Substitutions in a nanobody against a VanZ-like protein

An arginine in a loop of the target offers a binder both a positive charge and hydrogen-bond donors. The target is a VanZ-like domain-containing protein from Chloroflexota, possibly one domain of it, and the binder is a nanobody. All structures here are computed, and the effects on binding are estimates that no experiment has tested.

Target sequence: MFVENRQAGRWLGDFLPLLLWMGLIFWLSSRPTLIAIEHELWQKLFYKSAHVFTYAVLCWLWWRALSARRETGWHVLLAAVLLAGLYGVSDEIHQLYVPGRHGQAADVLFDLSGALAAVLLVRRWPWLRSV

Starting nanobody: EVQLVESGGGLVQPGGSLRLSCTASGMILSNYPSGWYRQAPGNQRELAATISSLGGIIYADSVKGRFTISRDKNTVYLQMNSLKPEDTAVYYCHLAVGTILHPPDHYWGQGTQVTVSS

In silico complex, binder last:
């Protein structure tokens, strides 16, 4: 009777966190920075760490969504990394449309580093697979 | 492209006042952190005053109480009062155009000379 609604609810639970995180990334990438970090080292550390963390979460959410209710394999891990990386590329392309901004390919490398860290964490810490 | 045009520098006697202006073209300056840096001969460029995108203001200790930073949509101002000979420097306008997740691109004016001497 409500099989389609239960299926949609499960599908939504699998993908909604991913979509919300992607929307958050887009929104934050569209908002003006709040302060200028004068110290060059701290600026690098802050933004590089933010990219690593953000895309680790993104890759984990892709993996979680793609592996819902089925056995996982290396193909799903690879797909999650590639999809997270493609989103990182699209984010840098988006920067070309922000007045006074330039895209930076180096940021995609840190996005991919985050995605790879997520793969290692999922393989090393099984409780990440249960959430 | 973003360009910054400074004005208002010059020669003034000790205790005098000057008002610097820096106008940004191609974007809304008040959305982003902006400020003023200065460089005396033989020294490194140092912060004089900055104003964040939300309006938070930071002054260098050496100018606190004498300088006032303000802005409108496209222009940032530095009101310099009680000027001292040690304030003699080239003053540079600065604008940081970034997002919450992306580091800013830094834009600098060409500089305006401020000379305080009797």
């Amino acid at each position: 009777m409500f099989v389609e609604n239960r299926q949609a609810g499960r599908w939504l639970g699998d993908f909604l966190p991913l979509l919300l995180w992607m929307g958050l990334i887009f929104w934050l990438s569209s908002r003006p920075t709040l302060i200028a970090i004068e110290h060059e080292l701290w600026q690098k550390l802050f933004y590089k760490s933010a990219h690593v963390f953000t895309y680790a979460v993104l890759c984990w959410l892709w993996w979680r969504a793609l592996s819902a209710r089925r056995e996982t394999g290396w193909h799903v891990l690879l797909a999650a990394v590639l999809l997270a990386g493609l989103y990182g590329v699209s984010d840098e392309i988006h920067q070309l449309y922000v007045p006074g901004r330039h895209g930076q390919a180096a940021d995609v490398l840190f996005d991919l580093s985050g995605a790879l860290a997520a793969v290692l964490l999922v393989r090393r810490w099984p409780w990440l697979r249960s959430v | 492209e973003v360009q910054l045009v400074e004005s208002g520098g010059g020669l003034v006697q000790p205790g005098g006042s000057l008002r610097l202006s820096c106008t940004a073209s191609g974007m809304i300056l008040s959305n982003y952190p902006s400020g003023w840096y200065r460089q005396a001969p033989g020294n490194q460029r140092e912060l004089a005053a900055t104003i964040s995108s939300l309006g938070g203001i930071i002054y260098a200790d050496s100018v606190k109480g004498r300088f006032t930073i303000s802005r409108d949509k496209n222009t940032v101002y530095l009101q310099m009062n009680s000027l001292k000979p040690e304030d003699t420097a080239v003053y540079y306008c600065h604008l940081a155009v970034g997002t919450i997740l992306h580091p800013p691109d830094h834009y600098w004016g060409q500089g305006t000379q401020v000379t305080v001497s009797s």

Numbering runs sequentially along each chain and follows no antibody scheme. The arginine is target R101. Substitutions are always in the binder, and each round is compared with the incumbent, the best design so far. The starting nanobody holds that place until a variant is said to replace it.

1. Q: Do Y32W and Y107F make the nanobody a weaker binder? A: No, predicted binding is about the same. In CDR1, the larger tryptophan keeps the tyrosine's contact with target P32 and reaches target V98. In CDR3, phenylalanine lacks the hydroxyl and loses the hydrogen bond to the backbone of target G100. The gain and loss may cancel, or both may be minor.

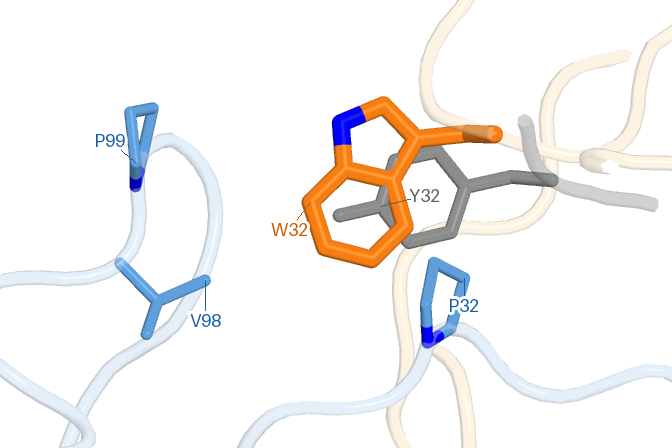
Y32W near target P32, V98 and P99, with the old side chain gray, the new one orange and target residues blue. The close-ups each come from a single predicted structure, whose polar contacts are dashed; only those that persist from model to model count as bonds in the text.

2. Q: How is binding affected by S53G and L101I? A: Hardly at all, the prediction says. In CDR2, glycine gives up the serine's hydrogen bonds to the backbone of target T33 and L34. In CDR3, isoleucine keeps the leucine's contact with target L28 and backbone bond to H51, while trading I25 for S29 and T54. The serine's bonds seem dispensable in this pairing.

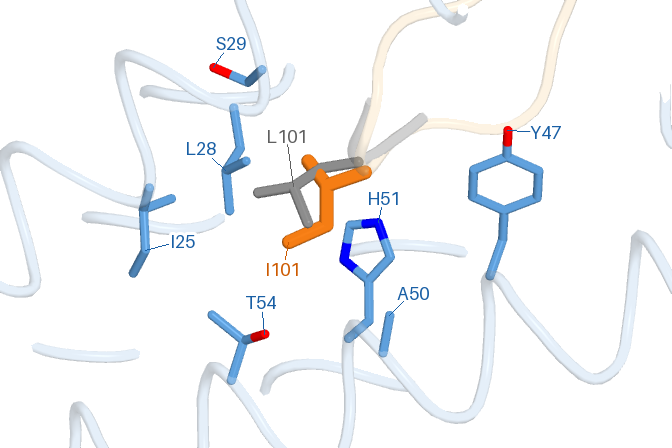
L101I among target I25, L28, S29, H51 and T54.

3. Q: For the T99Q, I100H variant, which way does binding move? A: Sharply downward in the prediction. In CDR3, the threonine rests against target S29, and the isoleucine lies on target L28 and R31 while bonding to them backbone to backbone. A longer side chain and a polar ring may fit poorly here, but the variant has no reliable modeled position in which to check.

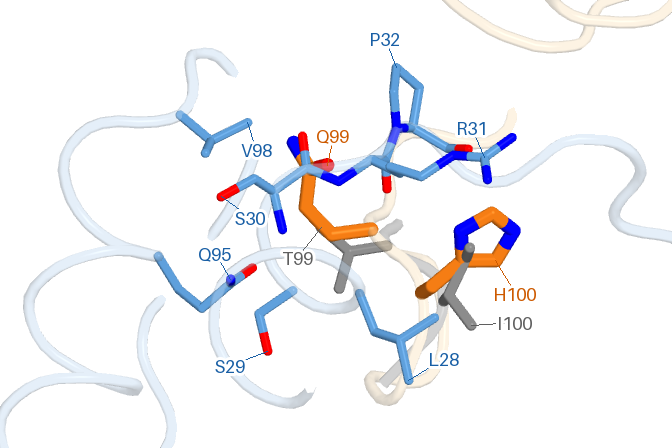
T99Q and I100H near target L28, S29 and R31.

4. Q: What do T99L, I100F and D105S do to affinity? A: They lower the predicted affinity. The same two CDR3 positions grow bulkier, and serine removes the charge behind the aspartate's salt bridge to target R101. The variant's placement is uncertain, so crowding and the missing charge both remain possible causes.

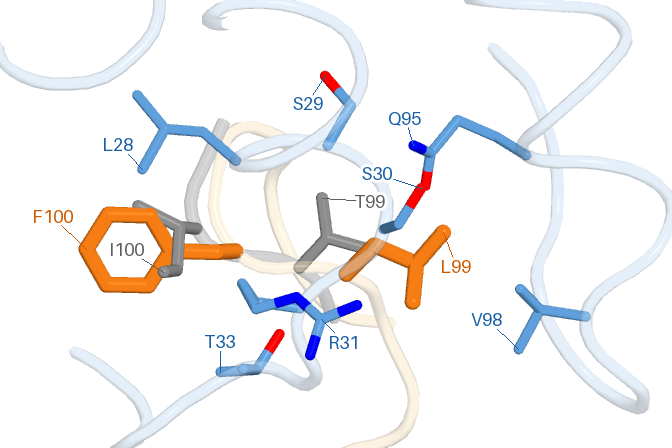
T99L and I100F near target L28, S29 and R31.

5. Q: Does P104V weaken the binder? A: Yes, it is predicted to be weaker. This CDR3 proline sits against Q43 and Y47 on a target helix. Valine is also small and nonpolar but lacks the ring that restrains the backbone. Proline may therefore help shape the loop, though the variant's own contacts cannot be modeled with confidence.

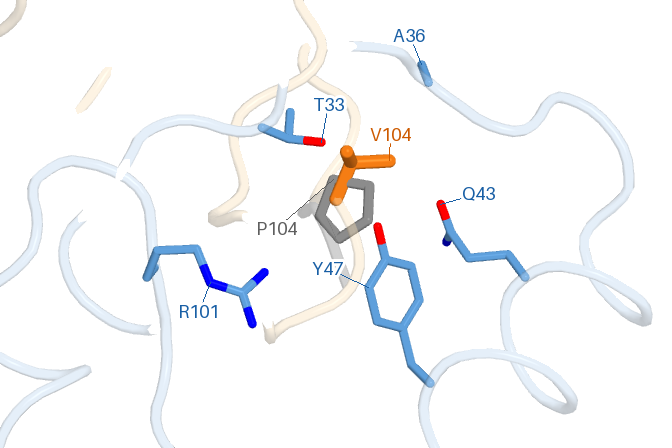
P104V near target Q43 and Y47.

6. Q: How does binding respond to L54D and I100E? A: It barely changes in the model. Aspartate in CDR2 still touches target L34, as the leucine did. Glutamate in CDR3 keeps both backbone bonds and the contact with target L28, although it no longer lies against R31. Those bonds need no particular side chain, which may explain why a charge is tolerated.

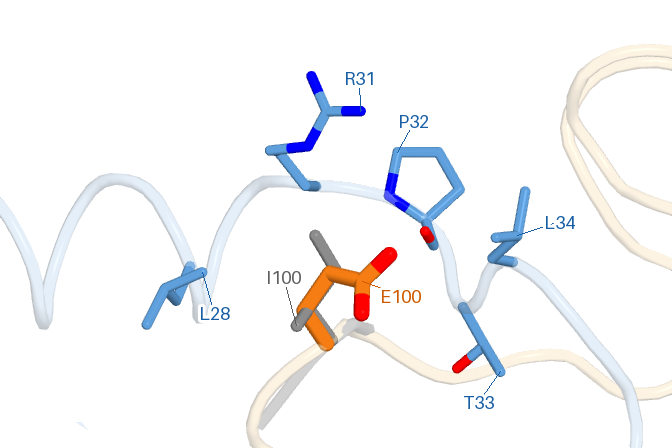
I100E near target L28, R31 and L34.

7. Q: In which direction do T99L, L101F and H102R shift binding? A: Steeply down, by prediction. All three enlarge CDR3 residues. The leucine at 101 touches target I25 and L28, and the histidine fits among target S29, H51 and Q95, hydrogen bonding to D91 and E92. Arginine could complement those acids but may be too long. No dependable pose emerges to separate the effects.

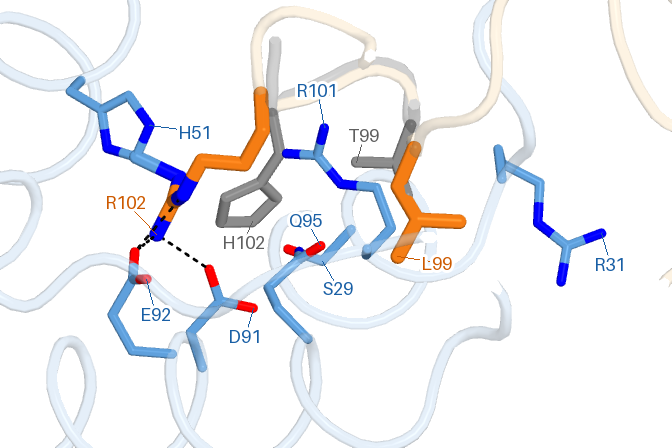
H102R and T99L near target S29, H51, D91 and E92.

8. Q: What happens to affinity with G98L, H102F and H106G? A: The estimate falls a long way. In CDR3, the glycine bonds backbone to backbone with target T33, where leucine adds bulk. Phenylalanine cannot make the histidine's bonds to target D91 and E92, while binder H106 only grazes target Q43. The polar loss is a plausible cause, but the pose is unresolved.

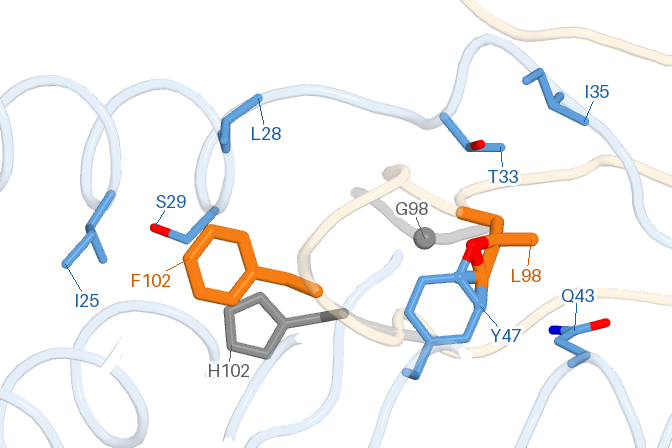
H102F and G98L with target L28, S29, T33 and Y47.

9. Q: Is the nanobody a weaker binder with I100G? A: Yes, according to the prediction. Glycine removes the side chain that covers target L28 and R31, and it makes CDR3 more flexible. The resulting pose is doubtful, but since glutamate was tolerated in round 6, having a side chain here seems to matter.

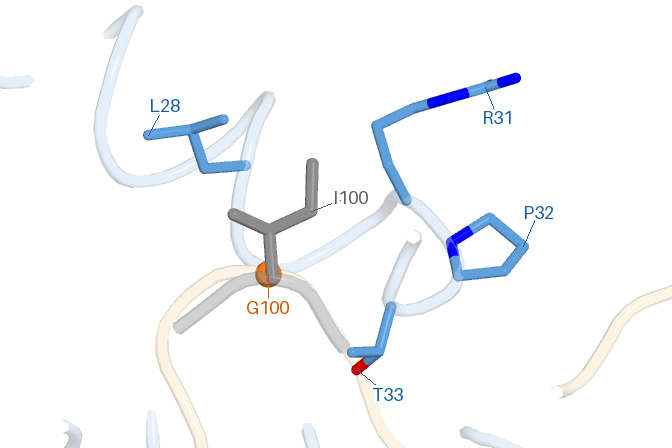
I100G near target L28 and R31.

10. Q: How is binding affected by P33I, G98L and P104V? A: Very negatively, in the computation. The CDR1 proline lies against target T33, I35 and A36, and the CDR3 substitutions add bulk beside target T33 and remove the proline at target Y47. P104V already lowered predicted binding alone. With no trustworthy pose, the other two cannot be judged individually.

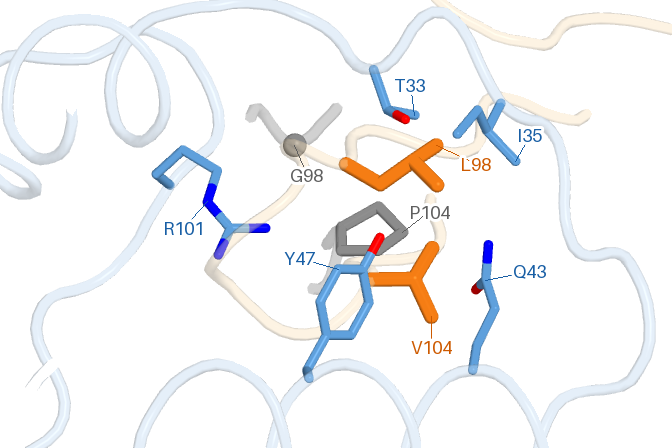
G98L and P104V near target T33, Q43 and Y47.

11. Q: Which way does binding go with A96T, G98M and L101D? A: Far downward, as modeled. In CDR3, the alanine only brushes target T33 and A36, and methionine puts a long chain in place of the glycine beside T33. Aspartate brings charge to a spot against nonpolar target I25 and L28. Burying that charge could be costly, though the model cannot place this variant firmly.

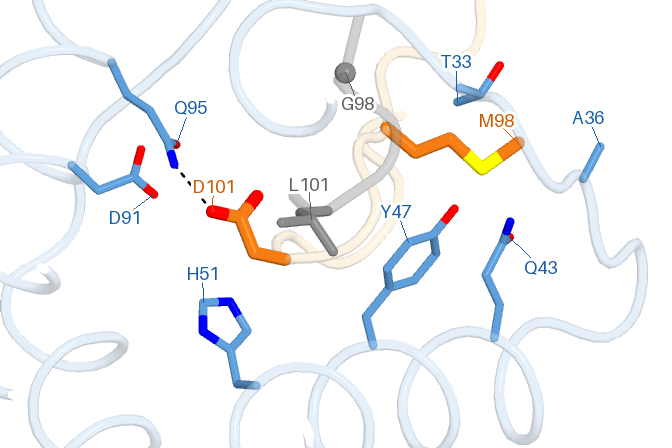
L101D and G98M with target T33, Y47 and H51.

12. Q: What do V97E and T99W do to affinity? A: They greatly lower the computed affinity. The CDR3 valine lies on target G100 and R101, its backbone bonding to the arginine. Glutamate might pair with that arginine, but tryptophan is far larger than the threonine beside target S29. Crowding is only a guess, as no convincing pose is found.

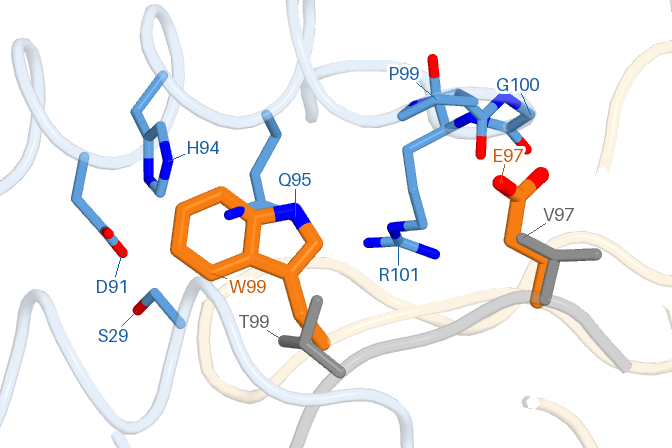
T99W and V97E near target S29, G100 and R101, with the variant laid onto the earlier design's pose.

13. Q: Do S53D, G98D and P103E weaken binding? A: No, it is expected to stay about level. Aspartate at 53 loses the serine's bonds to the target loop, while aspartate at 98 touches target T33 and bonds to its backbone, so glycine is not obligatory there. Glutamate at 103 in CDR3 keeps the proline's contact with target Y47 and backbone bond to R101, leaves Q43, and adds K44 and a salt bridge to K48. Gains may offset losses.

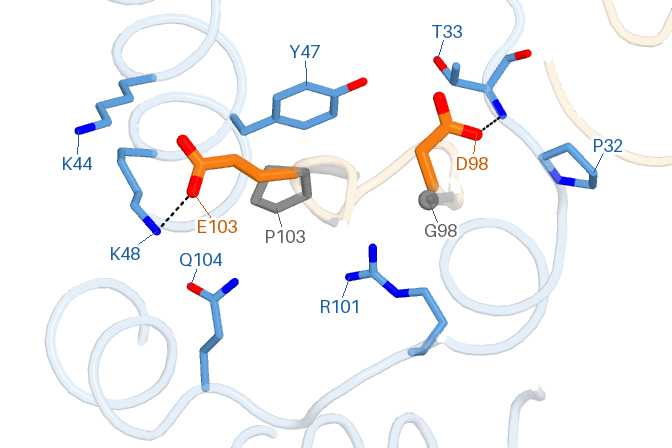
P103E and G98D near target T33, K44, Y47 and K48.

14. Q: How is binding affected by I100L? A: Positively, in the prediction, and this variant becomes the incumbent. Leucine keeps the backbone bonds and contacts with target L28 and R31, and also reaches W27 and L34. Branching farther from the backbone apparently lets it cover more of this largely nonpolar patch. Elsewhere, binder A96 and W108 gain contact with target A36 and E38, while binder L101 leaves target I25.

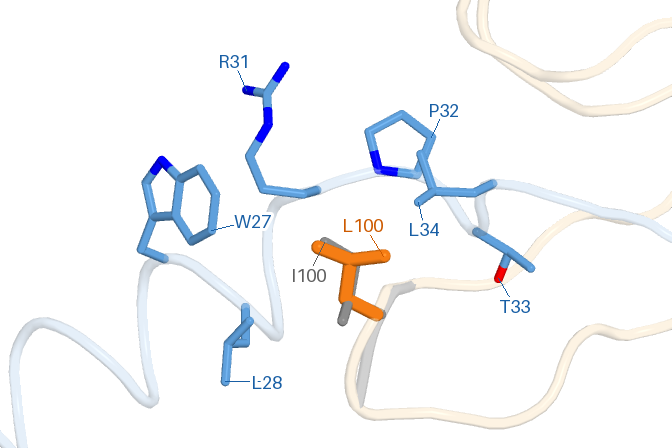
I100L among target W27, L28, R31 and L34.

15. Q: For the S53L, Y107L variant, which way does binding move? A: Upward, by prediction, so both join I100L in a new incumbent. Leucine at 53 exchanges the serine's hydrogen bonds for packing along target T33, L34, I35 and A36, as binder P33 loses T33 and I35. Leucine at 107 drops the bond to target G100, while binder V2 meets target P99 and G100, and binder H102 bonds to target D107. Added nonpolar contact may help, but neither substitution is tested alone.

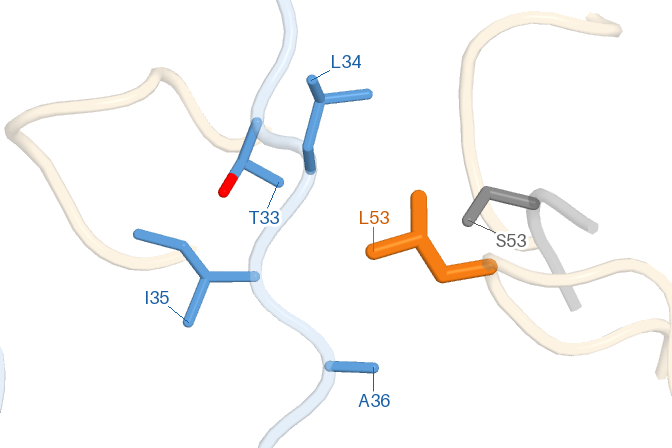
S53L beside target T33, L34, I35 and A36, with the old binder laid onto the new pose.

16. Q: What do L53S, P103Y and L107Y do to affinity? A: They raise the predicted affinity, giving a new incumbent. The two reversions restore the bonds to target T33, L34 and G100. Tyrosine at 103 keeps the proline's contacts with target Q43 and Y47 and backbone bond to R101, and adds K44. Framework residue R45 of the binder also gains a salt bridge to target E38. Only P103Y separates this design from that of round 14, so it accounts for the advance over that design, probably because its broad ring covers more of the helix.

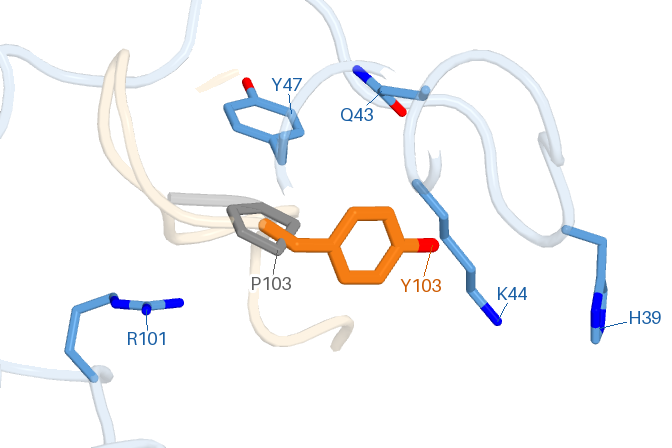
P103Y near target Q43, K44, Y47 and R101.

17. Q: Do V97F and D105S make the binder weaker? A: Yes, weaker in the model. Phenylalanine retains the valine's contacts with target G100 and R101, but serine loses the salt bridge to R101 and the bond to the backbone of target H102. Binder Y103's bond to target R101 and binder R45's salt bridge also disappear. The missing charge is the likelier cause, though it is not isolated.

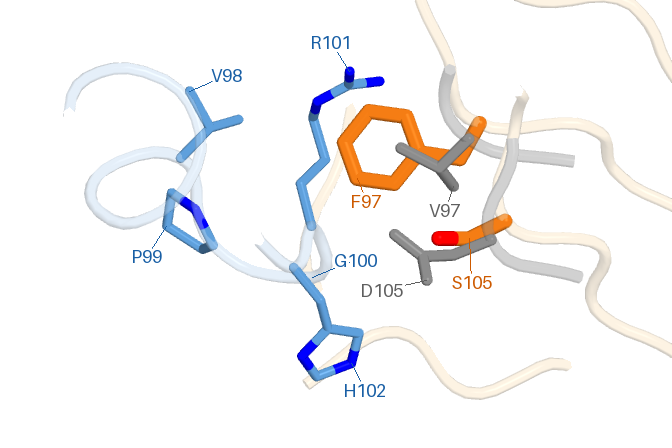
V97F and D105S near target G100, R101 and H102.

18. Q: How is binding affected by P33D, L54R and A96V? A: The predicted effect is strongly negative. Aspartate loses the proline's packing on target T33 and I35, and arginine loses the leucine's on L34, which the new valine now touches. Binder T99 and L100 gain backbone bonds to target T33, but binder S53's bonds and R45's salt bridge vanish. Together the substitutions seem to unsettle the fit along this target loop.

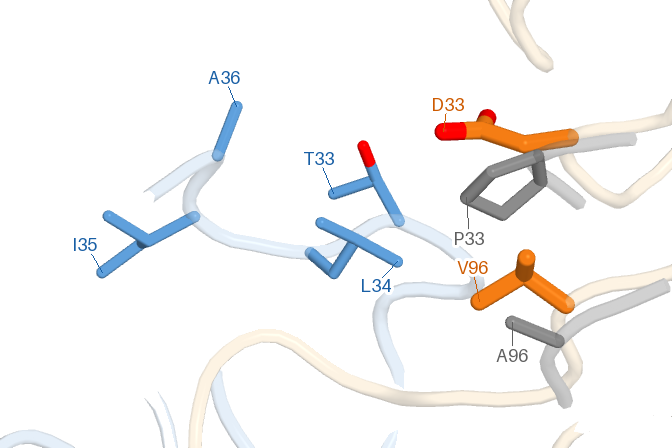
P33D and A96V near target T33, L34, I35 and A36.

The best design is the incumbent from round 16, which differs from the start by I100L and P103Y. It is predicted to bind far better, and its modeled interface carries moderate confidence.

Final nanobody: EVQLVESGGGLVQPGGSLRLSCTASGMILSNYPSGWYRQAPGNQRELAATISSLGGIIYADSVKGRFTISRDKNTVYLQMNSLKPEDTAVYYCHLAVGTLLHYPDHYWGQGTQVTVSS

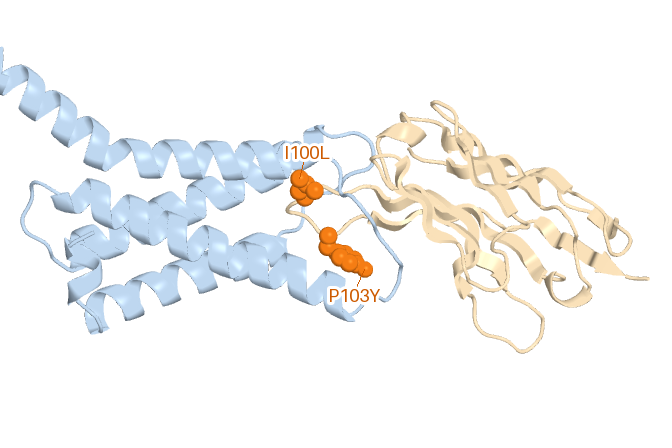
The whole final complex, with the target pale blue, the binder pale orange and the side chains that differ from the start as orange spheres.

The predictions favor an interface carried mainly by CDR3. The clearest preferences are leucine at binder position 100, against target W27, L28, R31 and L34, tyrosine at 103, along target Q43, K44 and Y47, and proline at 104, probably for loop shape. Evidence from combined substitutions also supports a small residue at 99, a nonpolar aliphatic one at 101, histidine at 102 facing target D91, and aspartate at 105 paired with target R101. Binder positions 53 and 107 are more forgiving.

The predictions disfavor glycine at binder position 100 and valine at 104. More tentatively, they argue against enlarging 99, putting long nonpolar chains at 98, and introducing charges at 33 and 54 together, since each appeared only alongside other substitutions.